Scientist: The target is a DUF3263 domain-containing protein: MNIAEALELERMWWRLLGAKDEAIRERFGLSPVRYYQQLNAIIETPEALALDAQTVNRLRRIRGLKWS

The starting binder is a nanobody: DVQLVESGGGLVQAGGSLRVSCAASGRTSSLVEMGWFRQAPGKEREFVAAIELSDGETYYADSVKGRFTISRDSAKNTVYLQMNSLKPEDTAVYYCAAIRRGSPLSSNIAARFAYWGQGTQVTVSS

Where do they meet?

Colleague: Every structure and binding effect here is computed, not measured. Numbering runs sequentially along each chain. The site is mostly helical. Binder E33 forms a salt bridge with target R58, while binder E52 and D55 pair with target R61. The binder's CDR3 loop makes backbone hydrogen bonds to target I62 and settles L105 against target Y36, L59, I62 and R63.

Scientist: Taking that as the baseline, should I worry that E57N, I99L and R101L might wreck binding?

Colleague: Yes, binding is predicted to worsen. The original residues hydrogen-bond to target Q54 and touch target I62 and G64. The mutant cannot be placed reliably, so its contacts are unknown.

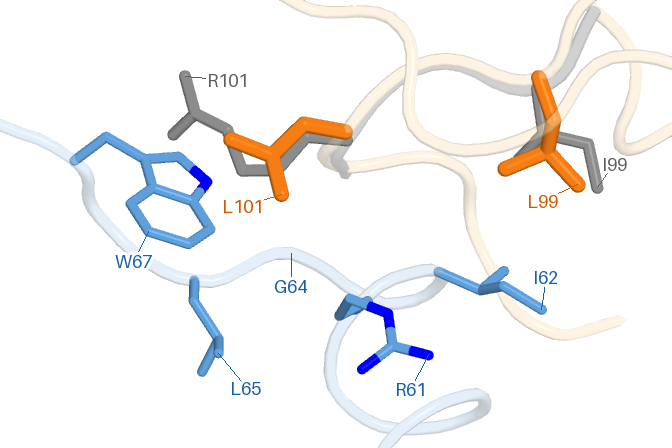
R101L and I99L near target I62 and G64, with old side chains gray, new ones orange and target residues blue. Throughout, dashed lines are the polar contacts of just the one model drawn; the text follows the consensus of the predictions, so the two can differ.

Scientist: Is the E33W, E52W, Y59T mutant a weaker or stronger partner?

Colleague: Weaker, the prediction suggests, with no dependable pose. Tryptophans cannot replace the salt bridges to target R58 and R61, which may explain it.

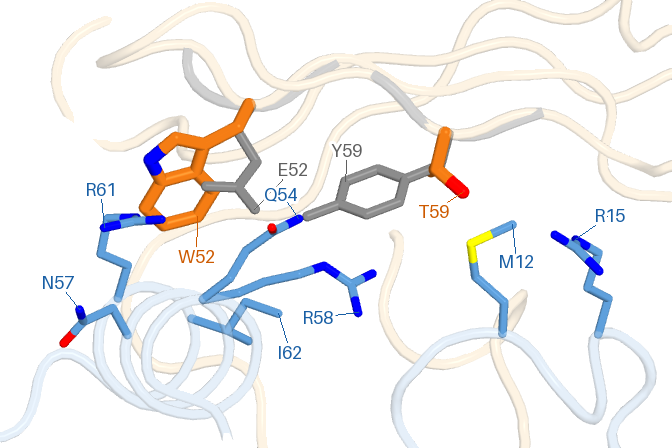
E52W and Y59T overlaid on the baseline pose, near target R58 and R61.

Scientist: How does the I99F, L105Y, R112K mutant compare with the baseline?

Colleague: It is predicted to bind more weakly. Its placement is uncertain, but larger rings may crowd target I62, and lysine keeps the positive charge that sits near target K20 and R58.

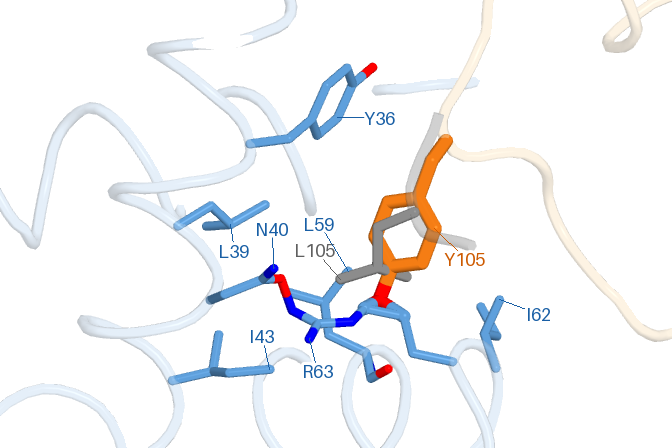
L105Y among target Y36, L59 and I62.

Scientist: Tell me whether G102I, L105D and S106W affect binding.

Colleague: They seem to: modelled binding weakens, and no clear pose emerges. Aspartate would put a charge into the largely nonpolar seat of binder L105, one plausible cost.

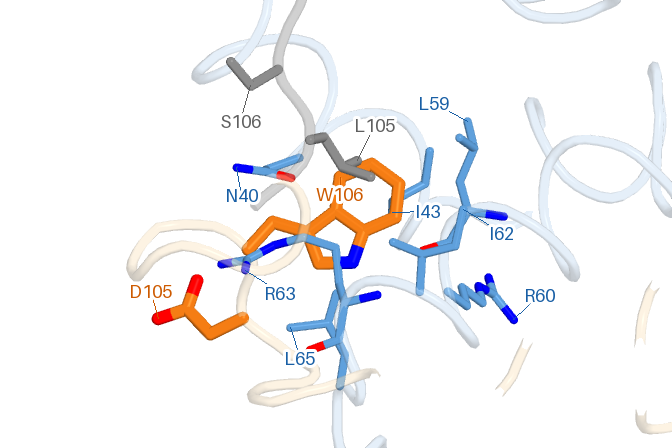
L105D and S106W overlaid on the baseline pose, near target N40, L59 and I62.

Scientist: Up, down or flat after D55Y, Y59D and L105F?

Colleague: Down, by prediction. The new geometry is unresolved, but the changes remove an acid paired with target R61 and a ring resting on target R58.

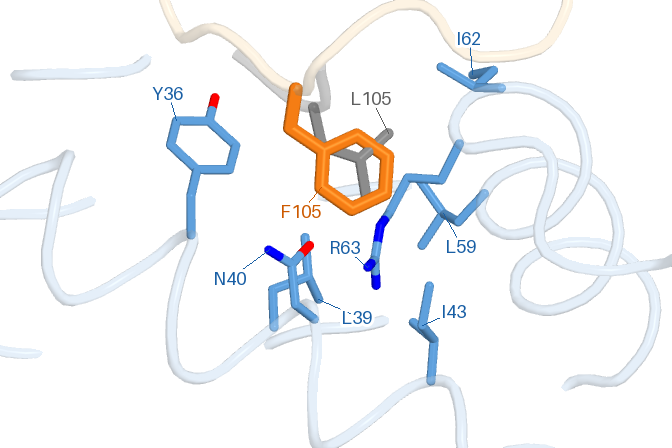
L105F beside target Y36, L59 and I62.

Scientist: I'm worried about E33G, R101Y and L105I. Should I be?

Colleague: Yes, expect weaker binding. Glycine gives up the salt bridge to target R58, and isoleucine may fit the leucine's seat poorly, though no trustworthy pose confirms that.

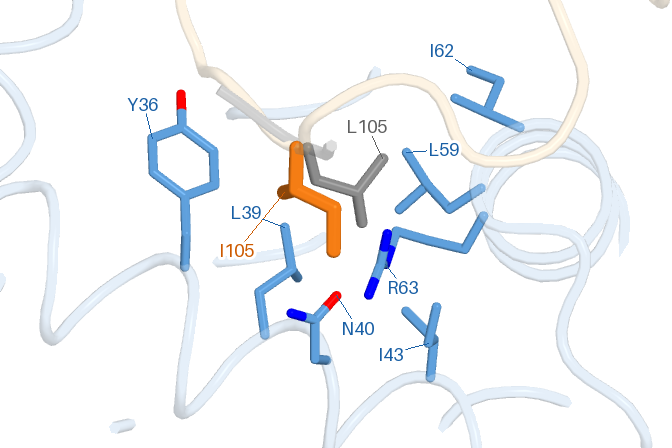
L105I overlaid on the baseline pose, near target L59 and I62.

Scientist: Do R100Y, G102T and S107N make a weaker or stronger partner?

Colleague: A weaker one in the model, with no settled arrangement. In the baseline, binder G102 bonds to target I62's backbone, and binder S107 to target D21 and Y36. Both spots may need small residues.

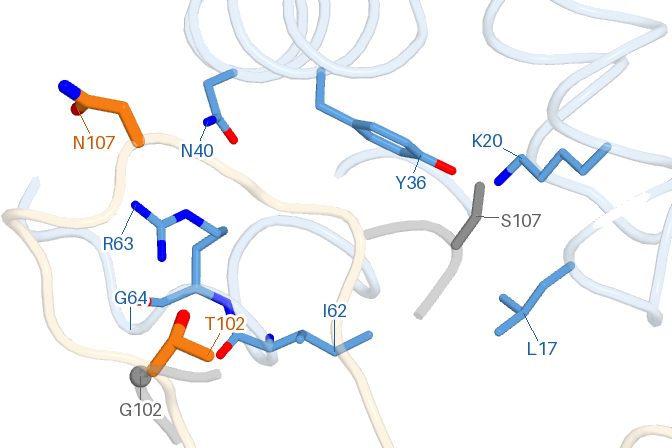
S107N and G102T overlaid on the baseline pose, near target Y36 and I62.

Scientist: Describe binding with I99V, S107H and N108Y.

Colleague: It is computed to be weaker than the baseline's. The new contacts are unclear, but histidine may be too large to reproduce serine's bonds to target D21 and Y36.

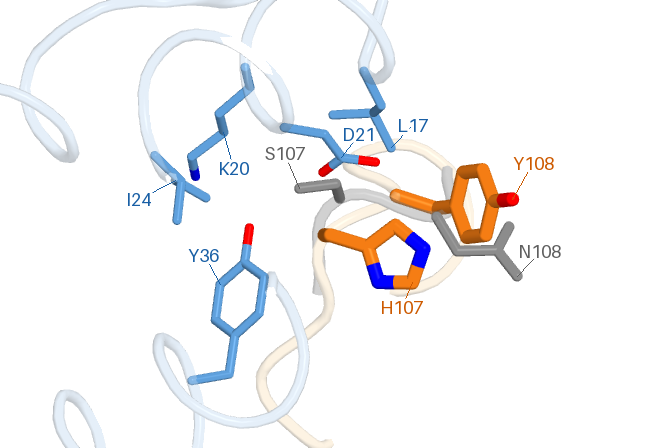
S107H and N108Y near target L17, D21 and Y36.

Scientist: Do R101T, S103G and P104R make a difference?

Colleague: Apparently: predicted binding weakens, without a convincing pose. Binder S103 bonds to target I62 through its backbone, which glycine retains, so contacts alone don't explain this. Adding glycine and removing proline might loosen the loop.

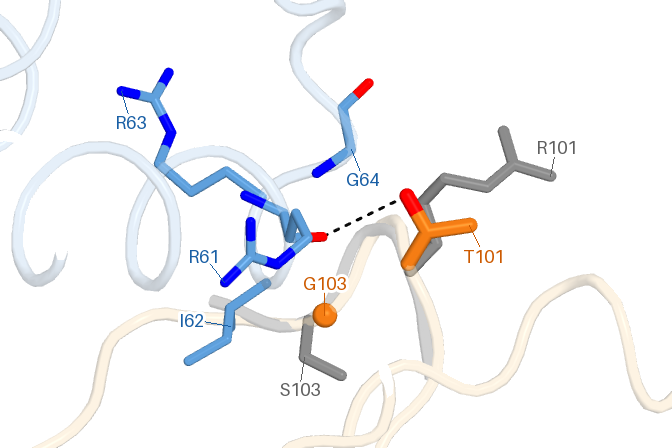
R101T and S103G near target I62 and G64.

Scientist: Up, down or flat with E52D, S54Y and S106T?

Colleague: Up, in the prediction, and this becomes the baseline. The shorter binder D52 stops leaning on target R58 but keeps the salt bridge to R61. Binder Y54 trades a hydrogen bond for packing against target R61 and W67, flat surfaces that suit a ring. Binder T106 gains a backbone hydrogen bond to target Y36.

Elsewhere, binder D55 and Y59 gain hydrogen bonds to target Q54 and R58, while binder I99 and I109 lose their packing on target I62 and L17. No single change can take the credit.

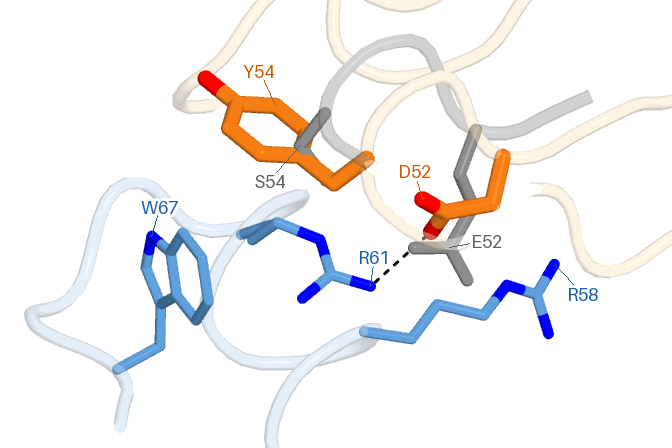
E52D and S54Y beside target R58, R61 and W67.

Scientist: Might D55Y, T106F and F113L wreck binding?

Colleague: Yes, it is predicted to worsen greatly, leaving no reliable pose. Binder D55 bonds to target Q54 and pairs with R61, so losing that acid may contribute.

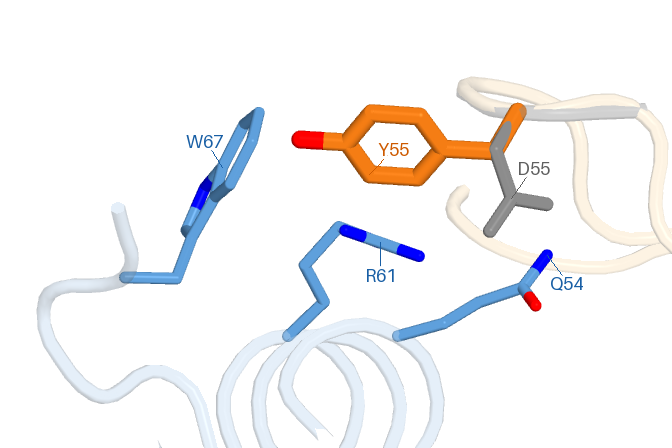
D55Y overlaid on the baseline pose, near target Q54 and R61.

Scientist: Is the Y54S, S107V, I109L mutant weaker or stronger?

Colleague: Much weaker, as modelled, and its position is undetermined. It drops the ring lying against target R61 and W67, and valine lacks serine's hydroxyl for bonding to target D21 and Y36.

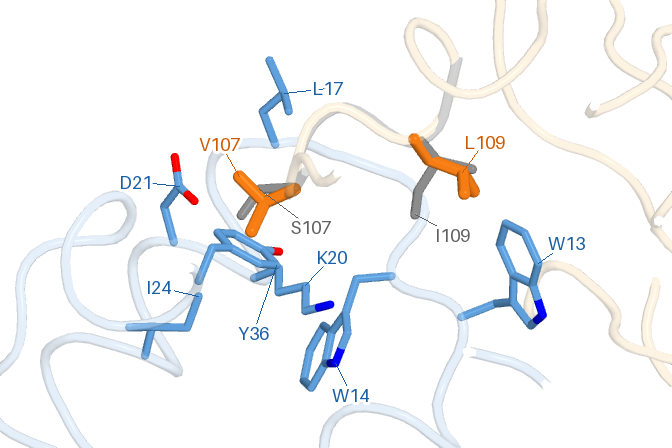
S107V and I109L overlaid on the baseline pose, near target W13, D21 and Y36.

Scientist: How does binding compare after E33Y, E57H and S107L?

Colleague: It is expected to fall far below the baseline. No credible pose appears, but all three changes replace polar partners of target R58, Q54, D21 or Y36, a likely cost.

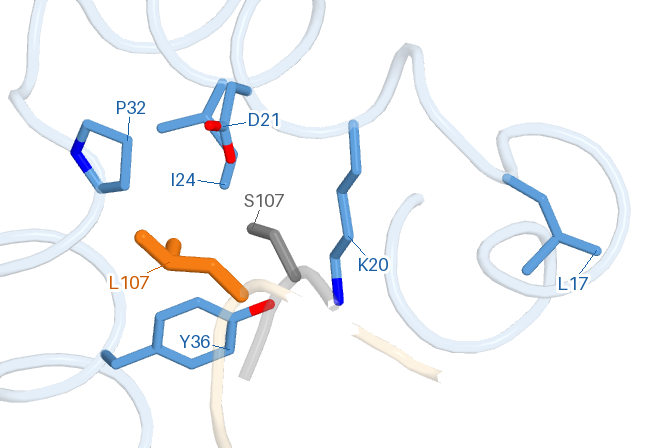
S107L near target D21 and Y36.

Scientist: Tell me whether Y59E, I99V and G102S matter.

Colleague: They seem to: computed binding drops sharply, with the geometry unresolved. Binder Y59 lies against target W13 and R58, and glutamate probably cannot replace that aromatic surface.

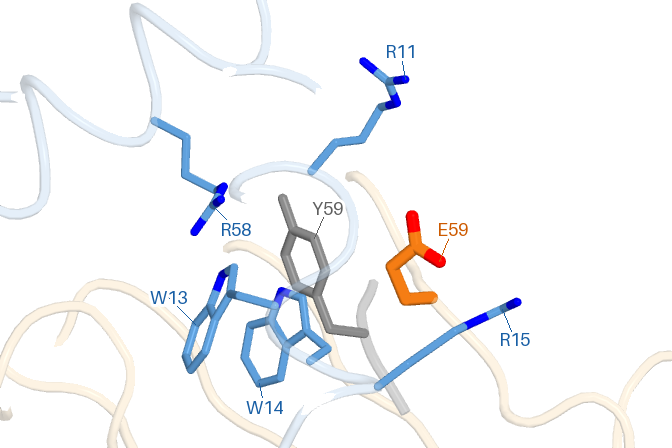
Y59E near target W13, W14 and R58.

Scientist: Which way does binding go with D52Y, Y54T and R100Y?

Colleague: Far down, the model says. The mutant has no clear placement, but removing both an acid and a ring from around target R61 could explain it.

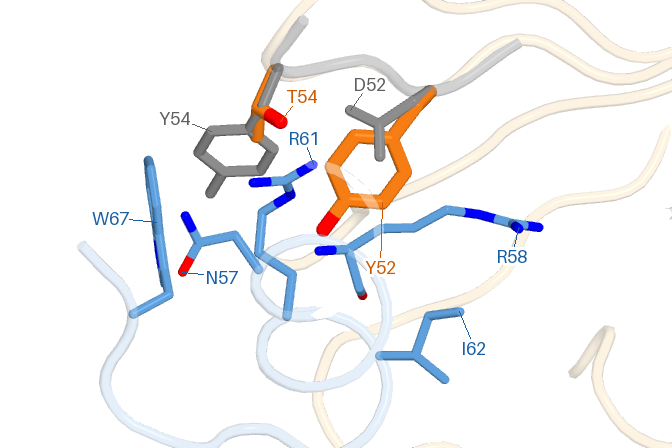
D52Y and Y54T overlaid on the baseline pose, near target R61 and W67.

Scientist: Should E33I, Y54G and T106S worry me?

Colleague: No, predicted binding stays about the same, and the baseline stands. Binder I33 exchanges the salt bridge to target R58 for packing on W13. Binder G54 and S106 only graze the target, but binder F47 and Y59 gain contact with target W14. Gains and losses may cancel.

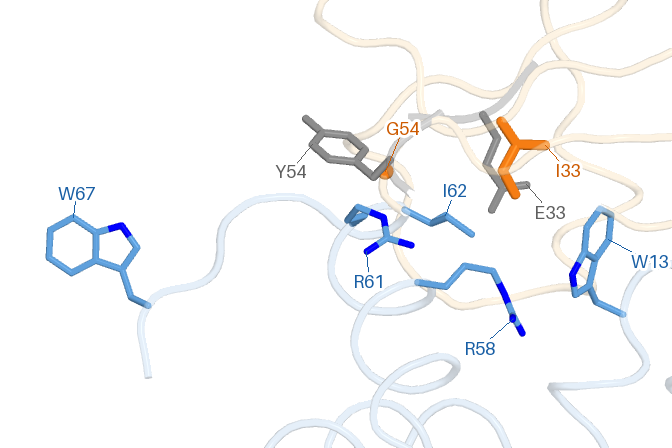
E33I and Y54G near target W13, R58 and R61.

Scientist: Is the E33I, N108D, I109P mutant a weaker or stronger partner?

Colleague: Far stronger, by prediction, so these changes are kept. Binder I33 again swaps the salt bridge for contact with target W13. Where binder N108 only brushes target L17, D108 hydrogen-bonds to the backbone of target G18, A19 and K20. Backbone NH groups where a loop enters a helix often suit a carboxylate.

Binder P109 keeps isoleucine's contact with target W13, adds L17 and K20, and may stiffen CDR3. The binder's framework F37 and F47 reach target L17, with F47 shifting from target W13 to W14, while binder Y54 leaves target W67. None of the three changes is tested alone, so their shares are unknown.

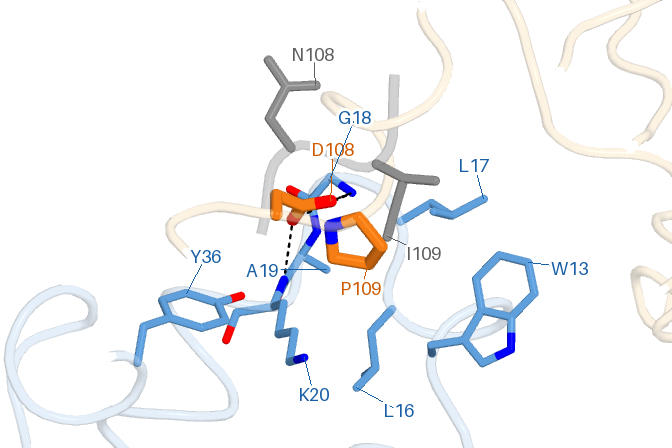
N108D and I109P near target W13, L17, G18, A19 and K20.

Scientist: Which design is best overall?

Colleague: That one, carrying E33I, E52D, S54Y, S106T, N108D and I109P. It has a confidently modelled interface and is predicted to bind far better than the start: DVQLVESGGGLVQAGGSLRVSCAASGRTSSLVIMGWFRQAPGKEREFVAAIDLYDGETYYADSVKGRFTISRDSAKNTVYLQMNSLKPEDTAVYYCAAIRRGSPLTSDPAARFAYWGQGTQVTVSS

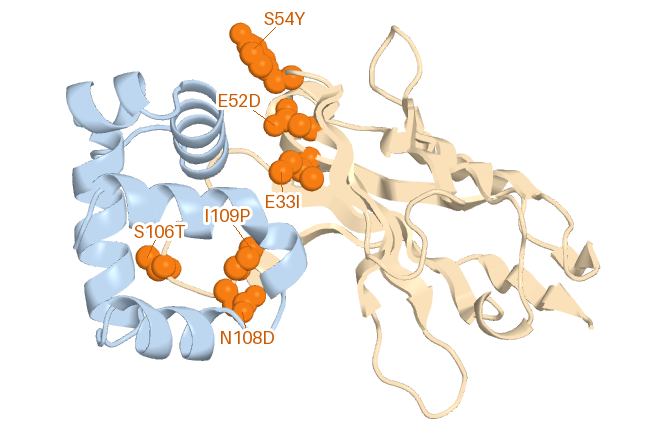
The final complex, with the target pale blue, the binder pale orange and side chains that differ from the start as orange spheres.

Scientist: So what does this target want from a binder?

Colleague: The predictions favor nonpolar or aromatic residues at binder 33, 37, 47, 59 and 109, covering target W13, W14 and L17. They favor aspartate at binder 108 for the target's G18 to K20 backbone, and an acid at binder 52 for target R61. A ring at binder 54 fits there too, though one mutant holds level without it.

They also favor keeping binder D55 and E57 bonded to target Q54, the backbone of binder G102 and S103 against target I62, leucine at binder 105, and a small serine at binder 107 beside target Y36. Avoid adding bulk at 102 or 107, or replacing L105 or Y59 in the binder. Every such mutant is predicted to fare worse, although each carries other changes too.